Minibinder variants against an Actinomycetes cobalamin B12-binding domain-containing protein

The target was a cobalamin B12-binding domain-containing protein from Actinomycetes.

Target sequence: MKILLSGTASDSHTWNLVYLRLFLEERGHDVVALGPCVSPSLLTAACRRHSPDAVVLSSVNGHGYRDASAAVRRLRAEPGLAALPVAVGGKLGAAGRSGEAEAAGLREAGCGAVLGDGADDLEALCAFLAAVRVAA

Starting binder sequence: SRPAYWAEDLWQFLQDGIAEARRRFGEVAAEEIRSTLSEYIGQALSPRTLRKFIEEFLEISERRARQ

Predicted complex (target, then binder):
């Protein structure tokens, strides 16, 4: 599949994105990597330009729930992008903690998968992407 | 910590990459690469792709140090 891989607006970390790009490429995906510090506006423009099959967001700075929520809400508000599958993963909460209420909020905003940063979460990412492929 | 089927030379390459990051860019950079790899290593990337990750890490870190 064609996957648009992006960091979040407030997060300047790059190593998580490099790792995920190589992970996705090794599994045969065509990856458009936007890098860190990507605003919701830039994300939507890239989605229009590249027409990806899915979006993967990664954040490790502890503000991932807030940043990803803003990005997903913007995508859902954009004509032609409202149904685009989105997964979000990493160390999304403060001190790397996952928050169930925050994760529920992301799913409510339209995020299809809300994941951590472990091996089980990478397996869940693969399952999410496989489900997108089948539905297409 | 090392996956059982990994070749010893790859494991040494990973440890050398972390040590090189520490020498050139400090403990924070070394901890960043170590933390990233310990969370994903052995379950997610092949040995060849892990080598590419270390090479990209060092290349990116060098460019940042020059800017």
């Amino acid at each position: 599949m064609k996957i648009l891989l992006s960091g979040t607006a407030s997060d300047s970390h790059t190593w998580n994105l490099v790792y995920l790009r190589l992970f996705l490429e090794e599994r045969g995906h065509d990856v458009v990597a936007l890098g860190p510090c990507v605003s919701p506006s830039l994300l939507t423009a890239a989605c229009r330009r590249h027409s990806p099959d899915a979006v993967v967001l990664s954040s490790v700075n502890g503000h991932g729930y807030r940043d990803a929520s803003a990005a997903v809400r913007r995508l859902r508000a954009e004509p032609g992008l409202a149904a685009l599958p989105v997964a979000v993963g990493g160390k999304l909460g403060a001190a790397g903690r996952s928050g169930e209420a925050e994760a529920a909020g992301l799913r409510e905003a339209g995020c299809g998968a809300v994941l951590g940063d472990g091996a089980d979460d990478l397996e869940a990412l693969c399952a999410f992407l496989a489900a997108v492929r089948v539905a297409a | 910590s090392r996956p059982a089927y990994w070749a010893e030379d790859l494991w040494q390459f990973l440890q050398d990459g972390i040590a090189e990051a520490r020498r050139r860019f400090g403990e924070v950079a070394a901890e960043e690469i170590r933390s990233t790899l310990s969370e994903y290593i052995g379950q997610a990337l092949s040995p060849r792709t892990l080598r590419k990750f270390i090479e990209e890490f060092l290349e990116i870190s060098e460019r940042r140090a020059r800017q």

All structures and effects below were predicted by a model, not measured, and real binding may differ.

The first candidate carried E39G/R64A, in the binder's second and third helices. The starting design had no reliable placement on the target, so neither old residue had assignable contacts. Here the substitutions kept predicted binding about steady. The placement remained uncertain, and the starting design stayed as the parent sequence.

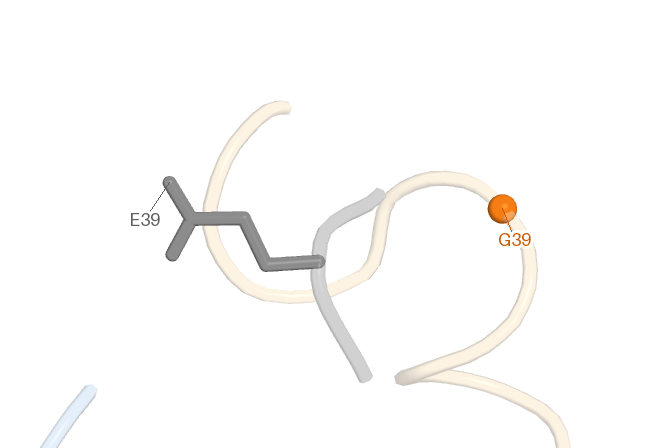
The E39G site, with no target residue near enough to draw; close-ups show old side chains in gray, new ones in orange and target residues in blue. Dashes in these pictures mark polar contacts in a single prediction; the discussion ignores those that don't recur across predictions.

L45Y/F57M changed Leu45, in the loop between those helices, and Phe57, in the third helix, both without defined contacts. Modelling placed this candidate below the parent sequence. It too could not be positioned with confidence, so no contacts explained the drop.

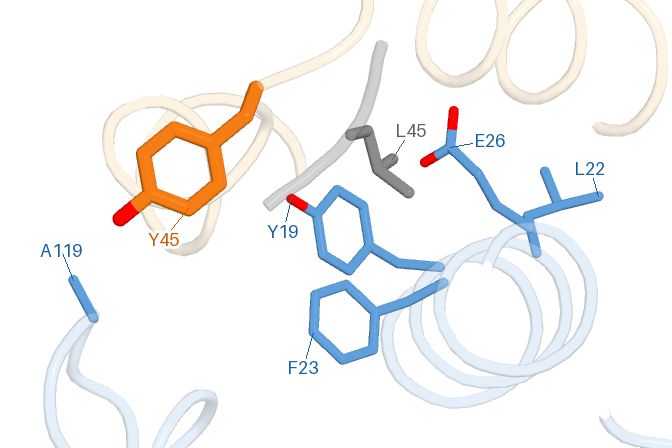
L45Y beside target residues Tyr19, Leu22, Phe23, Glu26 and Ala119.

Y40M/T49S replaced Tyr40 in the second helix and Thr49 in the third, whose partners were likewise unknown. Once these substitutions were made, the predicted interaction was strengthened, and the candidate became the parent sequence. The binder now took a definite position, with Met40 against target Tyr19 and Ser49 touching and hydrogen bonding to target Glu26. Flexible methionine may have fitted beside Tyr19 more easily than a rigid ring, although this candidate did not separate the two changes.

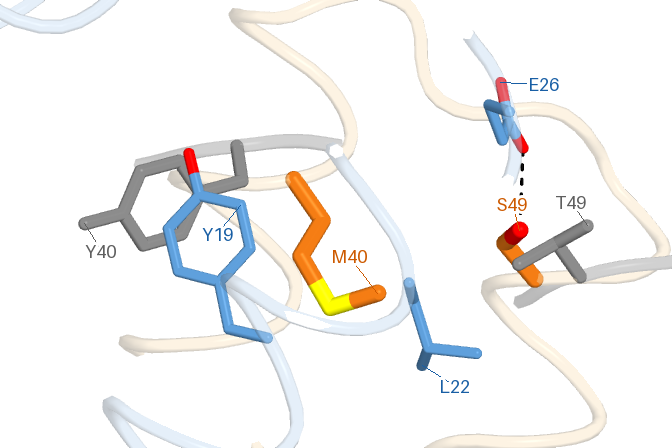
Y40M/T49S with target residues Tyr19, Leu22 and Glu26.

L45A/E56F altered Leu45, which lay against target Tyr19, Leu22, Phe23 and Glu26, and third-helix Glu56, which touched target Val18 and formed a salt bridge with target Arg21. Carrying this pair, the binder was expected to attach less firmly. It no longer had a dependable placement. Shortening the leucine probably left a hydrophobic patch uncovered, and phenylalanine could not pair with arginine's charge as glutamate had; either could have caused the loss.

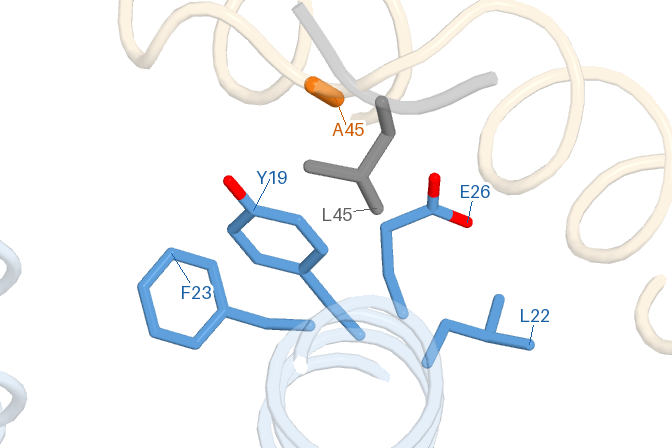
L45A facing target residues Tyr19, Leu22, Phe23 and Glu26.

F53M replaced a third-helix ring that rested on target Trp15 and Val18. Here the substitution sharply lowered predicted binding. No trustworthy bound arrangement remained. Since methionine is also hydrophobic, the site seemed to need the breadth and flat shape of phenylalanine as well.

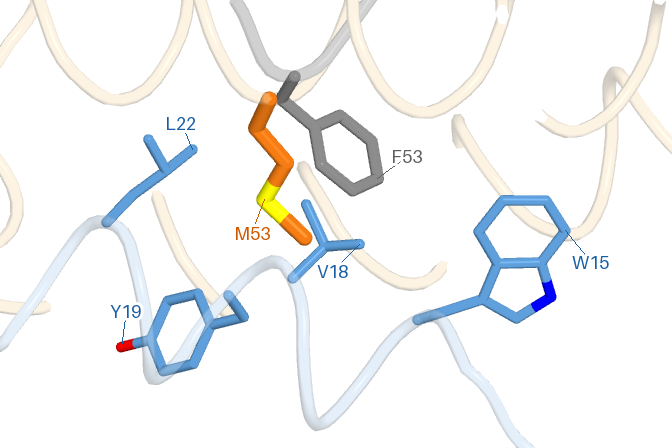
F53M among target residues Trp15, Val18, Tyr19 and Leu22.

I54V trimmed the neighbouring Ile54, which made no consistent contact with the target. Modelling placed this candidate far above the parent sequence, and it became the new parent. Val54 had no regular target partner either, so contacts did not explain the gain. The smaller side chain may have let the binder's helices settle together differently.

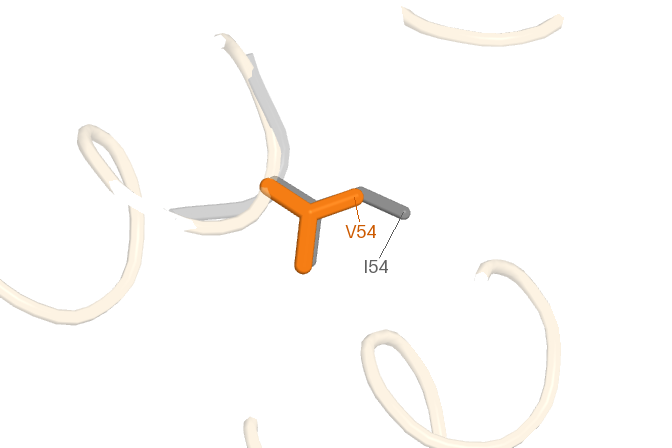
The I54V site, with no target residue close enough to show.

E32M/K52Y changed second-helix Glu32, which touched and hydrogen bonded to target Trp15, and third-helix Lys52, which lay on target Leu22. Once the pair was introduced, the predicted interaction was severely undermined. Met32 still touched Trp15 but lacked the hydrogen bond. Tyr52 contacted target Arg21 and Leu22 and hydrogen bonded to the arginine, while binder Glu56 lost its salt bridge there, among other shifts. The tyrosine may have disrupted that charge pair, though its effect was not isolated.

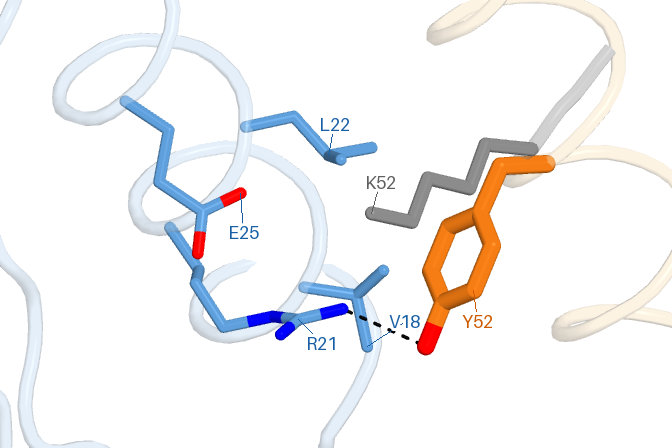
K52Y with target residues Val18, Arg21, Leu22 and Glu25.

Q43Y/F57Y replaced second-helix Gln43, which met target Ala119 and Leu122, and Phe57, which sat against target Trp15. Carrying both tyrosines, the binder was predicted to hold less firmly. Tyr43 kept the old partners, reached target Tyr19, Asp117 and Gly118, and hydrogen bonded to the Asp117 backbone, while Tyr57 stayed on Trp15. The wider contact did not explain the decline; crowding at position 43 or a partly buried hydroxyl at 57 might have been responsible.

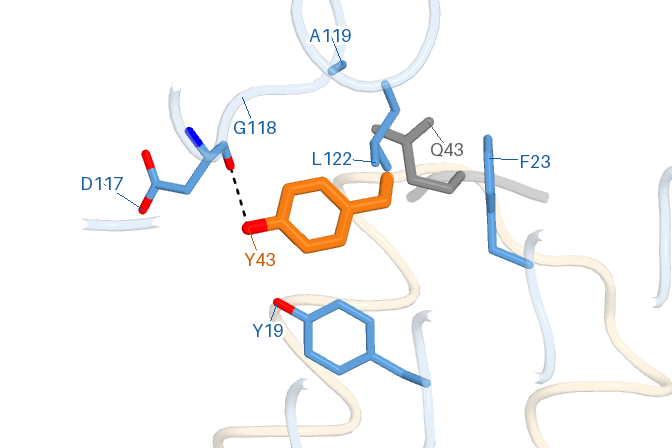
Q43Y near target residues Tyr19, Phe23, Asp117, Gly118, Ala119 and Leu122.

W6L changed a loop residue near the binder's N-terminus that had no lasting contact with the target. Here the substitution left predicted binding about the same, and the parent sequence was retained. Leu6 also stayed off the interface, which probably accounted for the lack of effect.

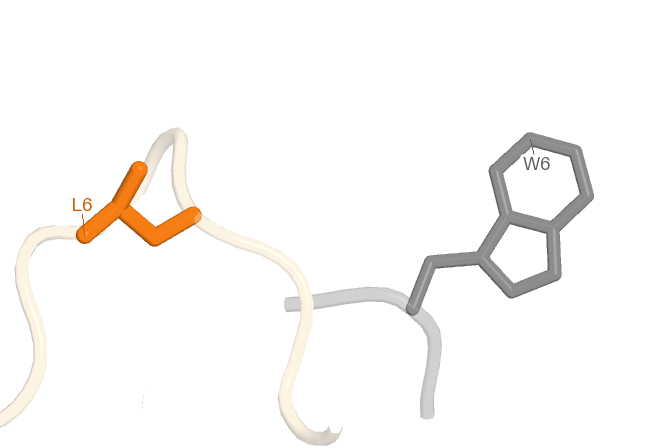
The W6L site, with no target residue within drawing range.

E32Q/S49T altered Glu32 and Ser49, which touched and hydrogen bonded to target Trp15 and Glu26, respectively. The prediction put this candidate roughly level with the parent sequence, and it was not adopted. Gln32 only grazed Trp15, while Thr49 kept the bond to Glu26 and leaned on target Leu22. Binder Thr36 gained contact with Trp15, Gln43 exchanged target Ala119 for Tyr19, and Ser46 lost its backbone bond to Glu26. Gains and losses may have cancelled, suggesting that the Glu32 hydrogen bond was replaceable.

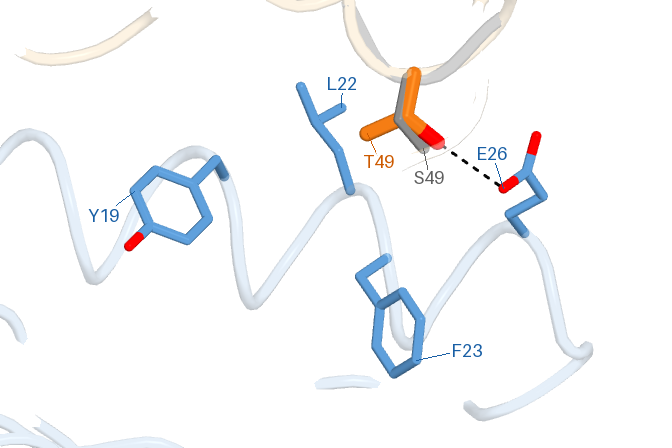
S49T beside target residues Tyr19, Leu22, Phe23 and Glu26.

W6L/L10D combined the earlier loop substitution with one in the first helix; neither old residue regularly touched the target. Once both were made, the modelled interaction was strengthened, and this candidate became the parent sequence. Neither new residue engaged the target, so contacts offered no explanation. Because W6L alone had been neutral, L10D was the likelier cause, by itself or with Leu6. Aspartate can suit the early part of a helix, so the benefit may have come through the binder's fold.

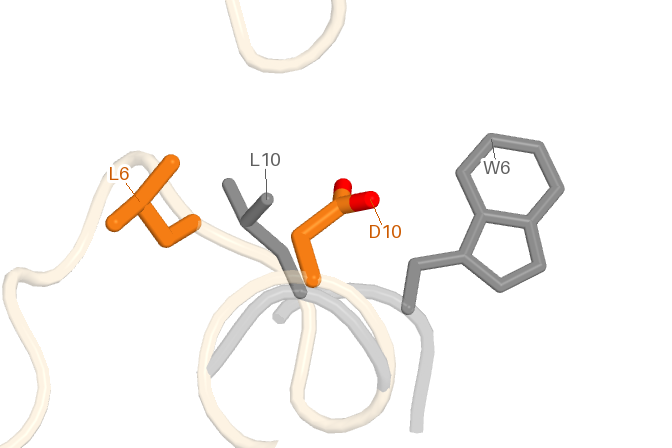
W6L/L10D, with no target residue near enough to appear.

F53P replaced the ring that now lay against target Trp15, Val18 and Leu22. Carrying proline there, the binder was expected to attach far less firmly. Its position on the target became uncertain. Proline removed the aromatic surface and probably distorted the third helix too, although F53M had suggested that losing the ring was costly enough.

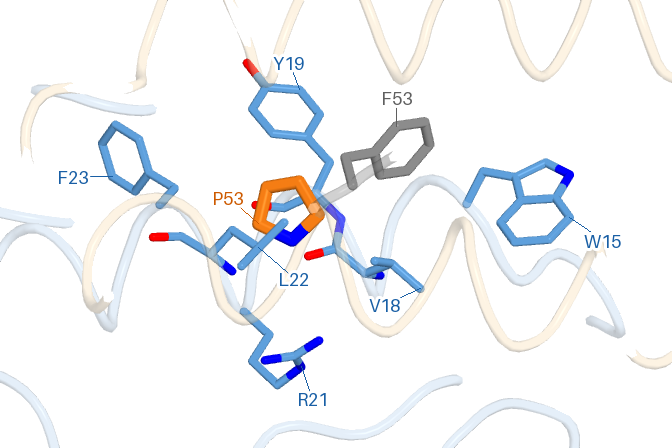
F53P with target residues Trp15, Val18, Tyr19, Arg21, Leu22 and Phe23.

S46R/S61D changed loop residue Ser46, which hydrogen bonded to target Glu26 through both backbone and side chain, and third-helix Ser61, which just brushed target Trp15. Here the pair greatly lowered predicted binding. Arg46 lay against Glu26 but kept only the backbone bond, Asp61 pressed on Trp15, binder Phe53 left target Leu22, and binder Arg64 lost its hydrogen bond to target Thr14. Losing the serine hydroxyl and setting a carboxylate against an aromatic ring were both plausible costs.

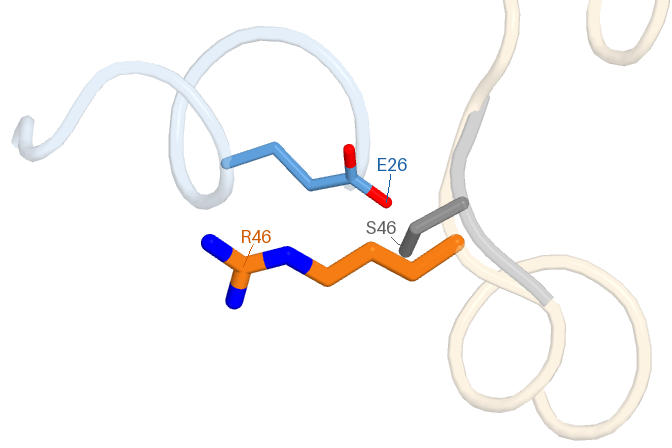
S46R next to target Glu26.

S46A/F57P again changed the serine that held target Glu26, together with Phe57 on target Trp15. Modelling placed this candidate far below the parent sequence. Ala46 retained only the backbone bond. Pro57 still touched Trp15, joined by binder Ile33, but Arg64 again lost its bond to target Thr14. Proline may have bent the third helix, and the missing hydroxyl, shared with the previous candidate, may also have mattered.

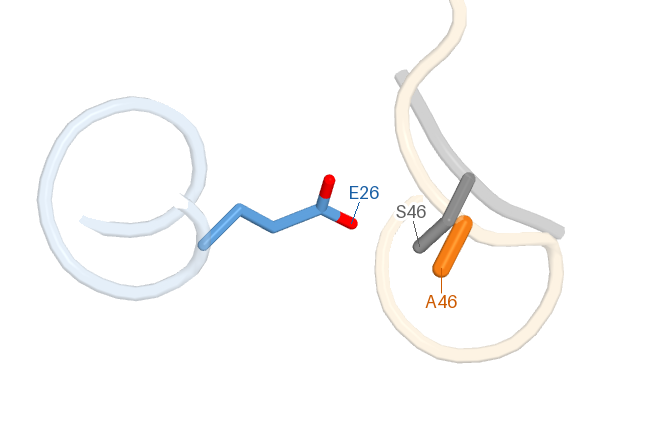
S46A next to target Glu26.

R48A shortened a third-helix arginine that had no persistent target partner. Once it was made, the predicted interaction was essentially preserved, and the parent sequence stayed unchanged. Ala48 had no such partner either, so the long, charged side chain appeared dispensable.

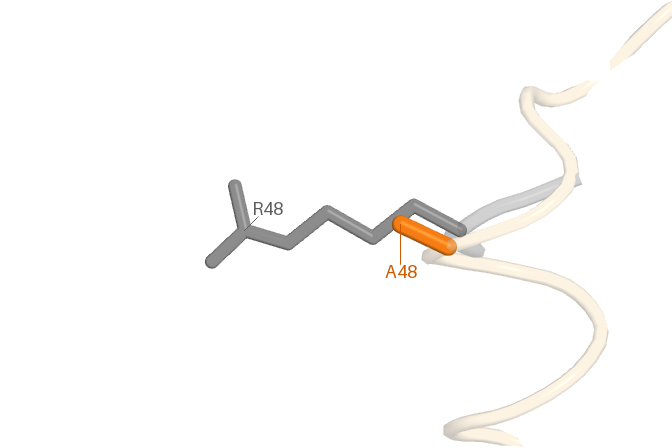
The R48A site, with no target residue close enough to draw.

M40Y restored the starting tyrosine where Met40 rested on target Tyr19. Carrying it, the binder was predicted to attach much less firmly. Tyr40 still touched Tyr19 and hydrogen bonded to the backbone of target Trp15 and Asn16. Binder Glu39 gained a salt bridge with target Lys91, and Gln43 a bond to the target's Asp117 backbone. However, binder Thr36 and Glu39 came off Tyr19, and Leu45 off target Leu22. The bulkier ring apparently disturbed packing that the new polar contacts could not replace, supporting a role for Met40 in the earlier Y40M/T49S gain.

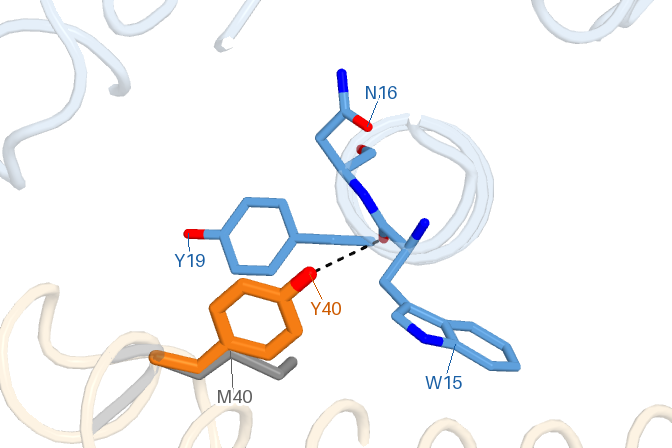
M40Y with target residues Trp15, Asn16 and Tyr19.

The best design overall carried W6L/L10D/Y40M/T49S/I54V. It had a confidently modelled interface and was predicted to bind far better than the starting design.

Final binder sequence: SRPAYLAEDDWQFLQDGIAEARRRFGEVAAEEIRSTLSEMIGQALSPRSLRKFVEEFLEISERRARQ

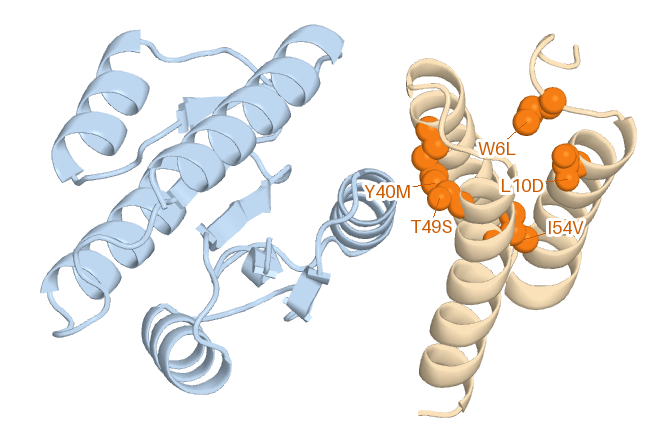
The whole final complex, with the target in pale blue, the binder in pale orange and side chains that differ from the start as orange spheres.

The predictions favored a binder whose second and third helices and connecting loop fitted closely over target Trp15, Val18, Tyr19, Leu22 and Phe23. The clearest interface preferences were for an aromatic phenylalanine at binder position 53 and a flexible methionine at 40. Binder Leu45 covered the patch around Leu22 and Phe23, Phe57 and Ile60 gave Trp15 hydrophobic cover, and Thr36 and Glu39 lay against Tyr19. Around this core, the favored design paired Ser46 and a small hydroxyl residue at 49 with target Glu26, Glu56 with target Arg21, and Arg64 with target Thr14, though none of these was tested alone. Away from the interface, the predictions preferred valine at 54 and probably aspartate at 10, and tolerated substitutions at 6 and 48.

They disfavored replacing Phe53, putting proline in the third helix or placing tyrosine at 40. On the weaker evidence of paired substitutions, they also argued against tyrosine at 43, 52 or 57, aspartate at 61, and removing Leu45, Ser46 or Glu56. Keeping the close packing and existing polar pairs generally served predicted binding better than adding contacts through larger side chains.